# Antibody substitutions against leucine-rich repeat-containing protein 7

An exposed phenylalanine sat on a strand at the center of this site on leucine-rich repeat-containing protein 7. The starting antibody Fv approached it with both chains, the heavy chain covering a hydrophobic patch on one side and the light chain meeting charged and polar residues on the other. The structures here were modeled, so every effect on binding should be read as a prediction.

Target sequence: MSSKRSLLVRLVPCRCLRGEEETVTSLDYSHCSLEQVPKEIFSFEKTLEELYLDANQIEELPKQLFNCQLLHRLSLPDNDLSVLPPAIANLVNLRGFDVA

Starting Fv: VH: EVQLEESGPELVKPGASVKISCKASGYTFTSYIMNWLRQKPGQGLEWIGWVYGSFPIYNEKFKDKATLTADTSSSIVYMHLSSLTSDDNAVYFCTRGSSHKDGHYWGEGTLLTVSS VL: DILMTQTPLSLPVSLGDQASISCRSSQSLLIGSGYNRLEWYLQKPGQSPTLLIYKASNRLSGVPDRFSGSGSGTDFTLKISRVEAEDLGVYYCFQSYEFPYTFGAGTKLEVK

Predicted structure:
């Protein structure tokens, strides 16, 4: 059973960590003073299931984010977004979404 | 300053359709999710779906009943309800459901009465 | 779908009493960034619901401090330390953790 490969990775010093395992399914970039979605998340587009970008200064989402087809949770509250790309419809597994 | 103004009460016949509106003012319309809820007489609250900009998400229970659209240039969200029956009798609310420092706002509700 | 179970469904009180309302979800509402997608609303008769508590424990600005929310994961509580007449109405818990968003059935707070 492969259901237990999920790993939350947070950035350091903004609580970002490269995963302790090679398979990364969850990334937390909350409170990282980001102005853009970090490009390194696209290395995980085939495995990423949850992405937390809470409390940053992101104004737009890159189209590549919507290639993360396993993504079922996308959290973006407390950013500066004004419109979503139409490509958000590509996230067919999306079940949890928070913005603004 | 933020205001959500719903269209007025609707009295309709079974089988008809109705379009309810929610006009938003006092904030950047495309920056927030607009939810639709319903409350049948004497009952609790049900989430119908939401619109973010022009992108809708629906509760599966309501996919065949409700269609959510928006006119972003006018800051109006619409809910079209089709094939009405007395089961659709309810108050319908729009709400900007942010729970953050930017406040939380509800329309006053639109009473829909389907008379047989 | 996440089932939200409120108890009790009816809560008669005397004014000045403490009131406690329970909400349990059928799965955890705690997101990976560390907070619960759980809210508490009050609906007074003939009015739209109003938000009291967000993120399980955060009081919205303007809500009296006699209201407090607690709990995490699947088990949440709203407490009112001293019930006043304007607190009467129906209380709902609400999850926005995953679609479809769902409410509890409500707890009617009323004078006995």
């Amino acid at each position: 059973m492969s259901s237990k490969r999920s790993l939350l990775v947070r950035l350091v010093p903004c609580r970002c960590l490269r995963g302790e395992e090679e398979t990364v399914t969850s990334l937390d970039y909350s409170h990282c003073s980001l102005e853009q979605v970090p490009k390194e998340i696209f290395s995980f587009e085939k495995t990423l299931e949850e992405l937390y970008l809470d409390a940053n200064q992101i104004e737009e989402l890159p189209k590549q984010l919507f290639n993360c087809q396993l993504l079922h949770r996308l959290s973006l509250p407390d950013n500066d977004l004004s419109v979503l790309p139409p490509a958000i419809a590509n996230l067919v597994n999306l079940r949890g979404f928070d913005v603004a | 300053e933020v205001q959500l103004e719903e269209s007025g009460p609707e009295l309709v016949k079974p089988g008809a359709s109705v379009k309810i509106s929610c006009k938003a003012s006092g904030y950047t319309f495309t920056s927030y999710i607009m939810n639709w809820l319903r409350q049948k007489p004497g009952q609790g609250l049900e989430w119908i779906g939401w619109v973010y900009g022009s992108f809708p998400i629906y509760n599966e229970k309501f996919k065949d009943k409700a269609t959510l659209t928006a006119d972003t240039s006018s800051s109006i969200v619409y809910m079209h309800l089709s094939s009405l029956t007395s089961d659709d009798n309810a108050v319908y609310f729009c709400t900007r459901g942010s729970s953050h420092k930017d406040g939380h706002y509800w329309g006053e509700g639109t009473l829909l009465t389907v008379s047989s | 779908d996440i089932l939200m179970t409120q108890t009790p469904l009816s809560l008669p009180v005397s004014l000045g009493d403490q009131a406690s309302i329970s909400c349990r979800s059928s799965q955890s509402l705690l997101i990976g960034s560390g907070y619960n997608r759980l809210e508490w609303y009050l609906q007074k008769p003939g009015q739209s619901p109003t938000l009291l508590i967000y993120k399980a424990s955060n009081r919205l600005s303007g809500v009296p401090d006699r209201f407090s929310g607690s709990g995490s994961g699947t088990d949440f509580t709203l407490k009112i330390s001293r019930v006043e007449a304007e607190d009467l109405g129906v209380y709902y818990c609400f999850q926005s953790y995953e679609f479809p968003y769902t409410f509890g059935a409500g707890t009617k707070l009323e004078v006995k």

Numbering ran sequentially along each chain, without an antibody scheme. Each step was built on, and compared with, the best design so far, called the template.

## 1. Heavy-chain Tyr52→His + light-chain Gly32→Ser

Heavy-chain Tyr52 lay against target Leu84, Val99 and the central Phe97, while the backbone of light-chain Gly32 hydrogen-bonded to the target's own Tyr52. Predicted binding was far weaker, and no reliable pose emerged. A smaller, more polar ring may have suited the hydrophobic patch poorly, but the two substitutions could not be separated.

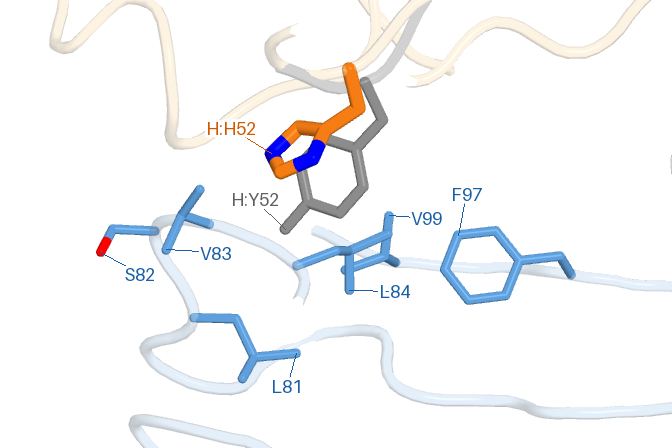
Heavy-chain Tyr52→His, overlaid on the template's pose near target Leu84, Phe97 and Val99, with the old side chain gray, the new one orange and target residues blue. Only one of the repeated predictions is pictured each time, with dashes for its possible hydrogen bonds; the text goes by what most predictions agree on, which may be fewer bonds.

## 2. Light-chain Tyr97→Glu + Glu98→Ser

Light-chain Tyr97 rested on target Arg73 and hydrogen-bonded to it through the backbone; neighboring Glu98 lay against target Arg95. The variant ranked far worse and could not be placed with confidence. Shifting the acid along the loop apparently did not replace the original packing against the arginines.

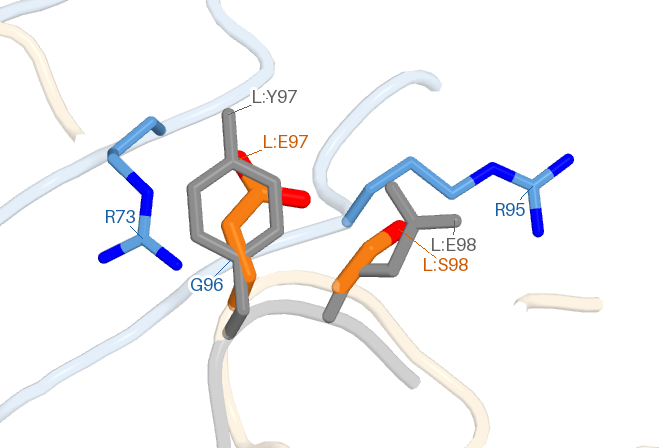
Light-chain Tyr97→Glu + Glu98→Ser beside target Arg73, Arg95 and Gly96.

## 3. Light-chain Ile31→Ser + Tyr97→Phe + Phe99→Leu

On the light chain, Ile31 touched target Tyr52 and Arg73, Tyr97 met Arg73, and Phe99 both packed and paired backbones with target Arg95. The combination was predicted to diminish binding sharply. The pose was uncertain, so lost packing surface remained only a possible cause.

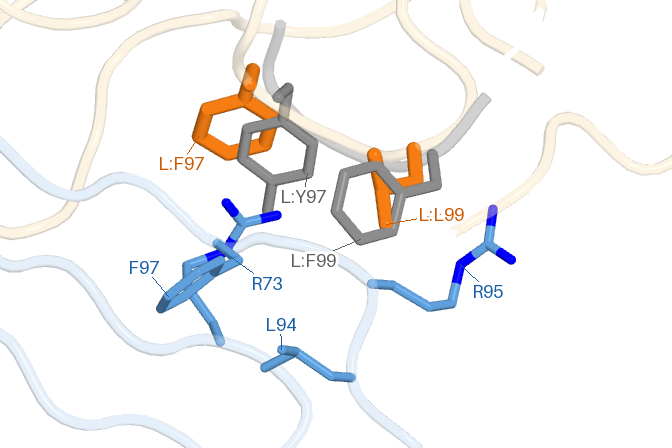
Light-chain Tyr97→Phe + Phe99→Leu near target Arg73, Leu94, Arg95 and Phe97.

## 4. Light-chain Ile31→Met + Gly32→Val

Light-chain Ile31 contacted target Tyr52 and Arg73, and Gly32 made its backbone hydrogen bond to that tyrosine. This pair was predicted to weaken binding. Methionine kept the same partners, but valine only packed on the tyrosine, and heavy-chain His100 left target Asp78. The hydrogen bond may have needed a backbone shape that glycine adopts easily.

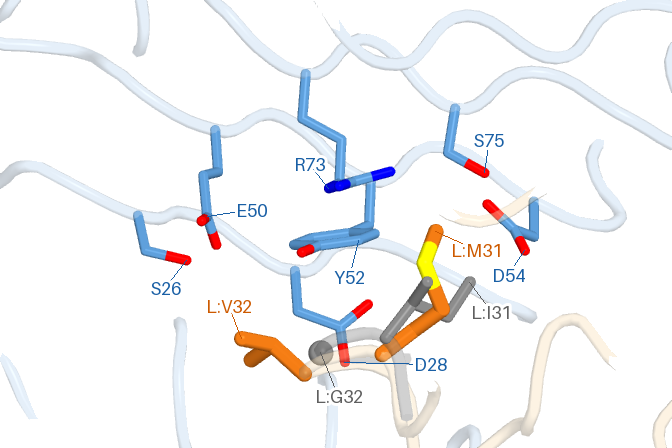
Light-chain Ile31→Met + Gly32→Val around target Tyr52, Asp54 and Arg73.

## 5. Heavy-chain Ile33→Val + Tyr52→Leu

Both heavy-chain residues covered target Phe97 and Val99, with Tyr52 also reaching Leu84. The design ranked much worse and gave no dependable pose. Both replacements were hydrophobic but smaller, suggesting that the pair left the patch underfilled.

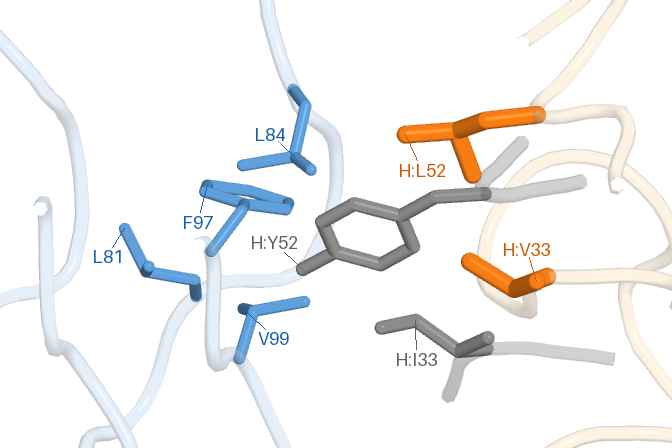
Heavy-chain Ile33→Val + Tyr52→Leu facing target Leu84, Phe97 and Val99.

## 6. Light-chain Arg37→Lys

Light-chain Arg37 packed against target Asp98 and formed a salt bridge with it. Lysine was predicted to boost binding, and this design became the template. The salt bridge survived, heavy-chain Ser99 gained a hydrogen bond to the backbone of target Ala100, and heavy-chain Lys101 reached target Asp78. The slimmer cation perhaps let the Fv settle differently.

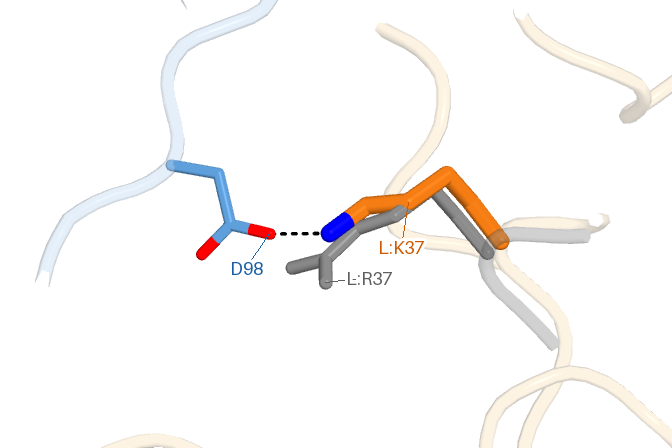
Light-chain Arg37→Lys opposite target Asp98.

## 7. Light-chain Ser33→Thr + Tyr101→Phe

Light-chain Ser33 leaned on target Tyr52, and light-chain Tyr101 hydrogen-bonded to the backbone of target Phe97. Predicted binding was much weaker. Threonine kept serine's contact, but phenylalanine only grazed Phe97, and the heavy-chain Ser99 hydrogen bond disappeared. The missing tyrosine hydroxyl was a plausible cause, though it was not tested alone.

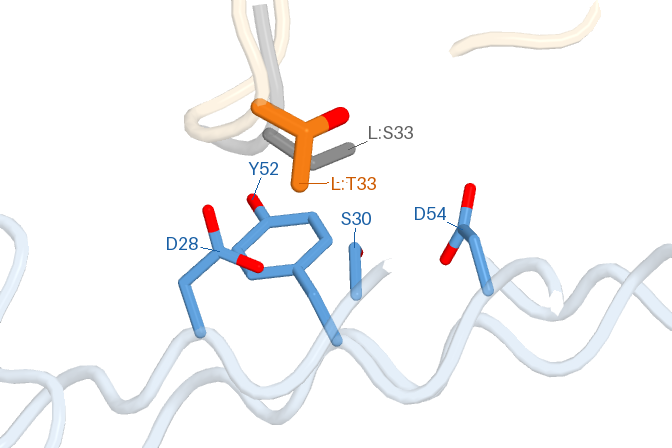
Light-chain Ser33→Thr among target Asp28, Ser30, Tyr52 and Asp54.

## 8. Heavy-chain Ile33→Asp + light-chain Ser33→Asp + Tyr101→Phe

Heavy-chain Ile33 covered target Phe97 and Val99, light-chain Ser33 touched target Tyr52, and light-chain Tyr101 bonded to the Phe97 backbone. The variant ranked worse. The heavy-chain aspartate barely reached Val99, and neither new light-chain residue held a stable contact. Light-chain Phe99 picked up target Phe97, but heavy-chain contacts with target Ala100 and Asp78 vanished. Acids probably suited neither the hydrophobic patch nor the neighborhood of target Asp54.

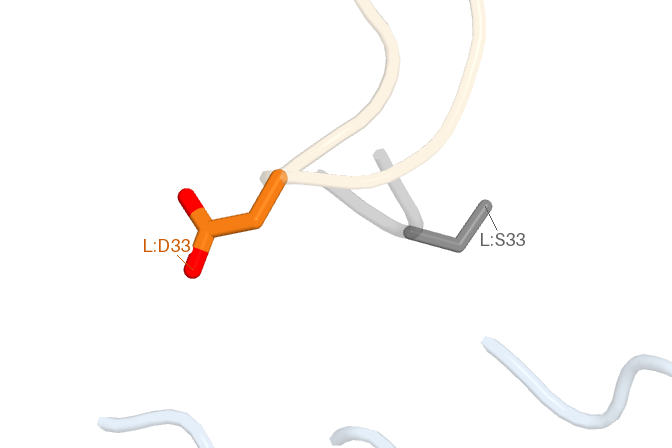
Light-chain Ser33→Asp, with the template overlaid on the new pose and no target residue near enough to draw.

## 9. Light-chain Lys37→Glu

Light-chain Lys37 held the salt bridge to target Asp98. Reversing its charge was predicted to weaken binding greatly. Glutamate sat close to the like-charged aspartate, and the repulsion seemed to spread: light-chain Tyr35 lost target Asp54, heavy-chain Ile33 lost target Phe97, and heavy-chain Ser99 lost target Ala100.

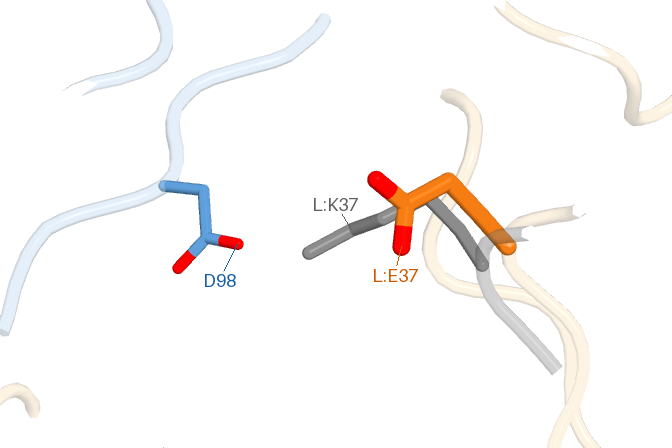
Light-chain Lys37→Glu opposite target Asp98.

## 10. Heavy-chain Thr30→Val

Heavy-chain Thr30 hydrogen-bonded to the backbone of target Ser82. With valine, predicted binding was essentially unchanged, and the template stayed. Valine only brushed Ser82, and heavy-chain Ser99 and Lys101 lost their contacts, while light-chain Ser33 gained a hydrogen bond to target Asp54. The threonine hydroxyl appeared dispensable.

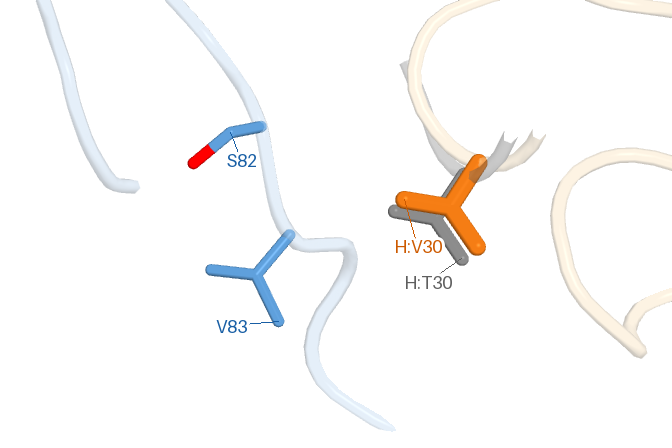
Heavy-chain Thr30→Val beside target Ser82 and Val83.

## 11. Heavy-chain Ser31→Gly + Ile33→Leu + light-chain Phe99→His

Heavy-chain Ser31 bonded to the backbone of target Leu81, heavy-chain Ile33 covered target Phe97 and Val99, and light-chain Phe99 lay on target Leu94 and Arg95. Together, the substitutions were predicted to diminish binding. Glycine made only glancing contacts, while leucine kept isoleucine's partners. Histidine retained the backbone pairing with Arg95 and added a hydrogen bond there, but gave up Leu94. That lost hydrophobic contact may have mattered, as may the loss of the heavy-chain Ser99 bond.

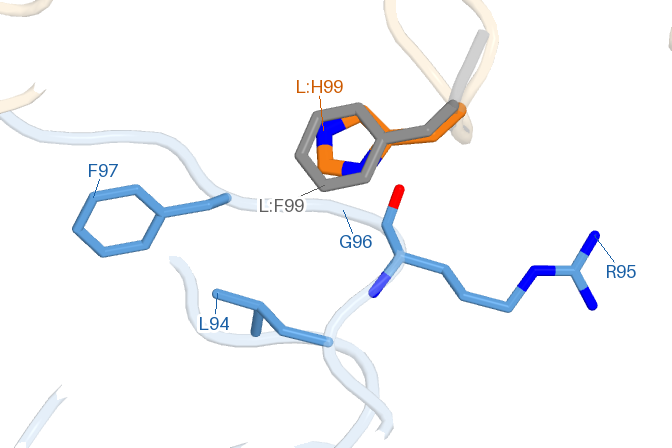
Light-chain Phe99→His against target Leu94, Arg95, Gly96 and Phe97.

## 12. Heavy-chain His100→Asp

Heavy-chain His100 had no persistent target contact in this template. The variant ranked about level and was not kept. Aspartate came near the like-charged target Asp78, and heavy-chain Ser99 and Lys101 lost their contacts. The contacts did not explain why this cost so little.

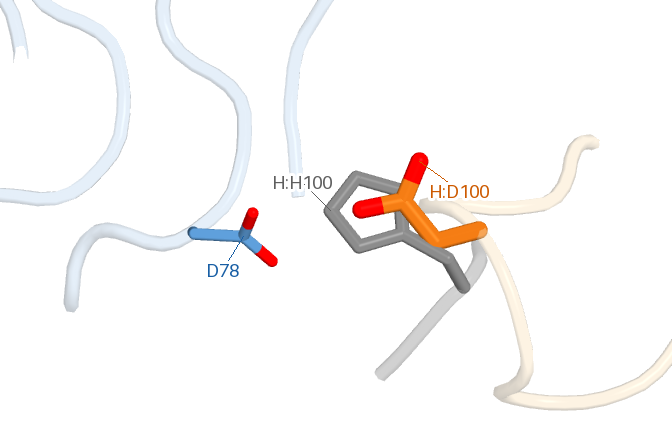
Heavy-chain His100→Asp near target Asp78.

## 13. Heavy-chain Tyr52→Thr

Heavy-chain Tyr52 spanned target Leu84, Phe97 and Val99. Predicted binding was weaker with threonine. It scarcely reached target Leu84 and Ile88, and heavy-chain Phe55 slipped off Ile88. Heavy-chain Thr30 and Ser31 found new hydrogen bonds to the target backbone, evidently without compensating. This single substitution suggested that the patch needed a large side chain here.

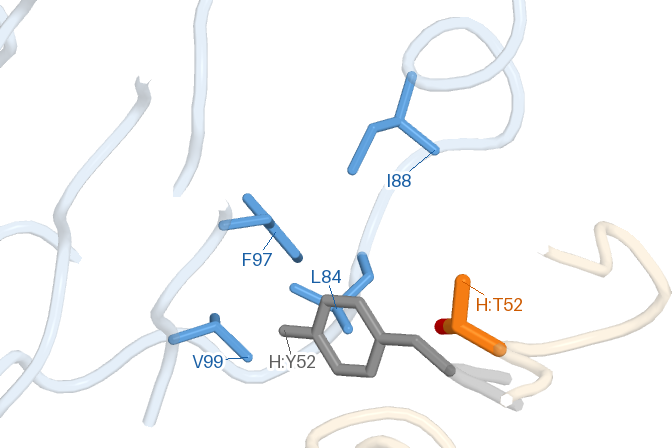
Heavy-chain Tyr52→Thr facing target Leu84, Ile88, Phe97 and Val99.

## 14. Heavy-chain Thr30→Val + Ile33→Leu + Tyr52→Trp

On the heavy chain, Thr30 bonded to the backbone of target Ser82, Ile33 and Tyr52 shared target Phe97 and Val99, and Tyr52 also met target Leu84. The combination was predicted to strengthen binding and became the template.

Valine packed on Ser82, leucine kept isoleucine's partners, and tryptophan extended tyrosine's reach to target Pro85 and Ile88. The gain came despite heavy-chain Asp102 approaching target Asp78 and the loss of the heavy-chain Ser99 bond. Broader hydrophobic coverage was a likely reason, although tryptophan's share was not isolated.

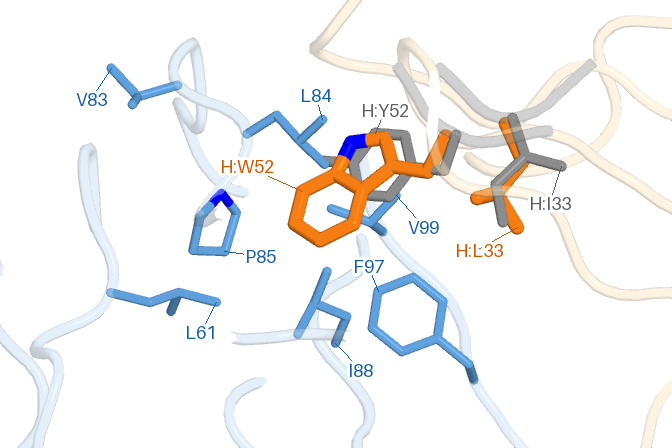
Heavy-chain Ile33→Leu + Tyr52→Trp over target Leu84, Pro85, Ile88, Phe97 and Val99.

## 15. Heavy-chain Ser31→Gly + Trp50→Met

Heavy-chain Ser31 hydrogen-bonded to the backbone of target Leu81, and heavy-chain Trp50 rested on target Phe97. This design ranked better and was carried forward as the template.

Glycine formed backbone-to-backbone hydrogen bonds with target Leu81 and Ala100, while methionine hardly touched Phe97. Heavy-chain Leu33 now reached target Asp98, heavy-chain Trp52 met target Leu61, and heavy-chain Ile57 settled on Phe97. Removing bulk may have allowed a closer fit. Glycine had not made those bonds in step 11, so its role seemed to depend on its neighbors.

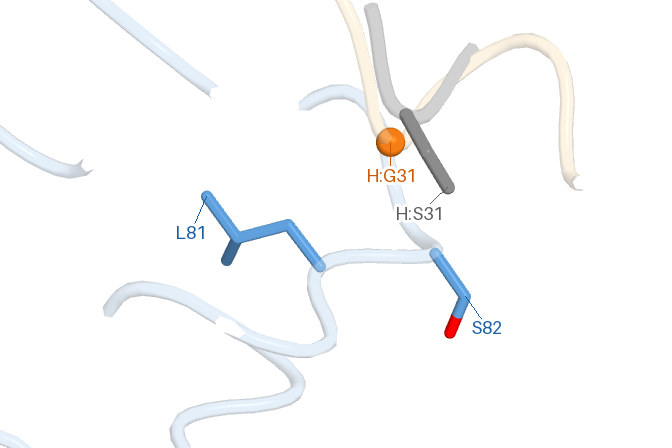
Heavy-chain Ser31→Gly beside target Leu81 and Ser82.

## 16. Heavy-chain Trp52→His + light-chain Gly32→Ser

Heavy-chain Trp52 covered target Leu61, Leu84, Pro85, Ile88, Phe97 and Val99, and light-chain Gly32 kept its backbone bond to target Tyr52. The pair was predicted to diminish binding severely. As in step 1, no trustworthy pose formed, and either the smaller ring or the loss of glycine could have been responsible.

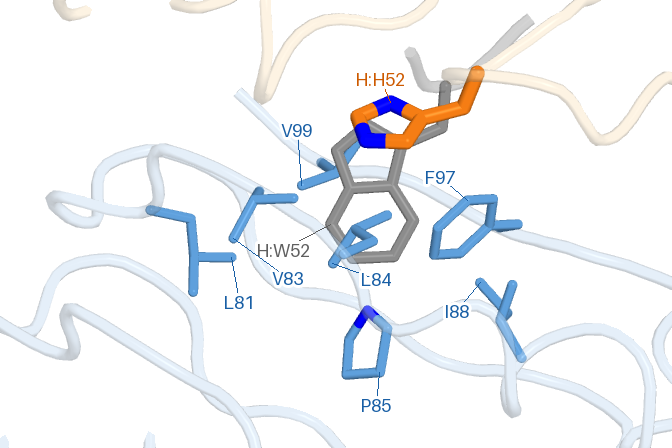
Heavy-chain Trp52→His near target Leu84, Pro85, Ile88, Phe97 and Val99.

## 17. Light-chain Ser33→Leu

Light-chain Ser33 touched target Tyr52. Leucine left predicted binding about the same and was not adopted. It additionally reached target Asp28, Ser30 and Asp54, while light-chain Glu98 lost a salt bridge with target Arg95. Hydrophobic contact with such polar residues probably offered little.

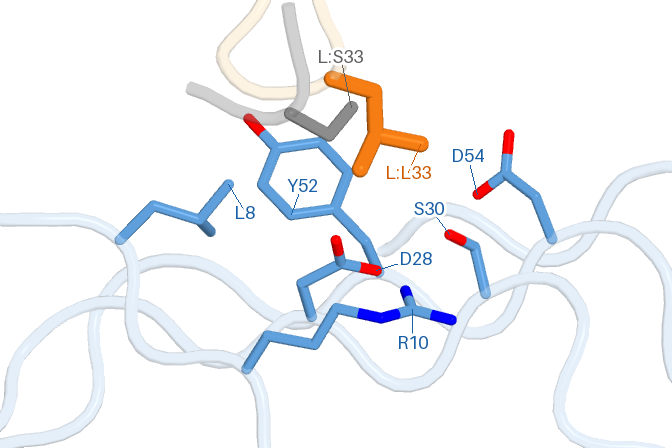
Light-chain Ser33→Leu among target Asp28, Ser30, Tyr52 and Asp54.

## 18. Heavy-chain Val30→Leu + light-chain Ile31→Trp

Heavy-chain Val30 lay along target Ser82, Val83 and Leu84, and light-chain Ile31 met target Tyr52 and Arg73. The variant ranked worse. Tryptophan added packing on target Ser75 and Gly96 and a hydrogen bond to Ser75, and nearby light-chain residues gained polar contacts. Leucine, however, kept only Ser82, and heavy-chain Thr28, Gly31 and Leu33 lost their contacts with target Ser82, Leu81 and Asp98, respectively. The heavy-chain losses apparently outweighed the light-chain gains.

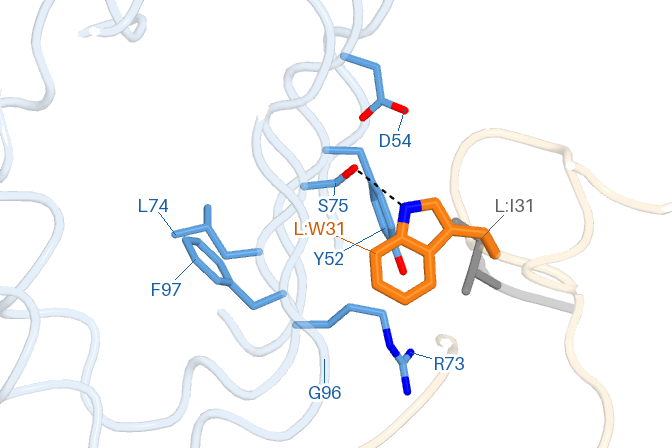
Light-chain Ile31→Trp near target Tyr52, Arg73, Ser75 and Gly96.

## The resulting design

The best design was the template from step 15, carrying heavy-chain Thr30→Val + Ser31→Gly + Ile33→Leu + Trp50→Met + Tyr52→Trp and light-chain Arg37→Lys. It ranked far better than the starting Fv, with a confidently modeled interface.

Final Fv: VH: EVQLEESGPELVKPGASVKISCKASGYTFVGYLMNWLRQKPGQGLEWIGMVWGSFPIYNEKFKDKATLTADTSSSIVYMHLSSLTSDDNAVYFCTRGSSHKDGHYWGEGTLLTVSS VL: DILMTQTPLSLPVSLGDQASISCRSSQSLLIGSGYNKLEWYLQKPGQSPTLLIYKASNRLSGVPDRFSGSGSGTDFTLKISRVEAEDLGVYYCFQSYEFPYTFGAGTKLEVK

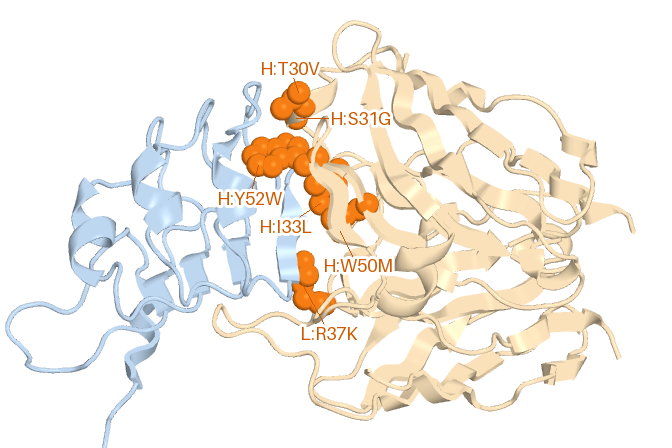
The whole final complex, with the target pale blue, the Fv pale orange and side chains that differ from the start shown as orange spheres.

## What the predictions favored

On the hydrophobic patch around target Leu84, Ile88, Phe97 and Val99, the predictions favored a large aromatic at heavy-chain 52, supported by an aliphatic residue at 33 and by Phe55. The best design paired that tryptophan with methionine at heavy-chain 50, and placed compact Val30 and Gly31 against the target loop from Leu81 to Leu84. These heavy-chain gains came in combinations.

The clearest single preference was a positive charge at light-chain 37 opposite target Asp98, with lysine ahead of arginine. Light-chain Ile31, Gly32, Tyr97, Glu98, Phe99 and Tyr101 also seemed worth keeping for their packing and polar contacts with target Tyr52, Arg73, Arg95 and Phe97, although each was changed only alongside others.

Heavy-chain 100 tolerated aspartate and light-chain 33 tolerated leucine, without predicted gain. The changes to avoid were an acid facing target Asp98, a smaller side chain at heavy-chain 52, and added bulk that bought contacts on one chain while loosening the other.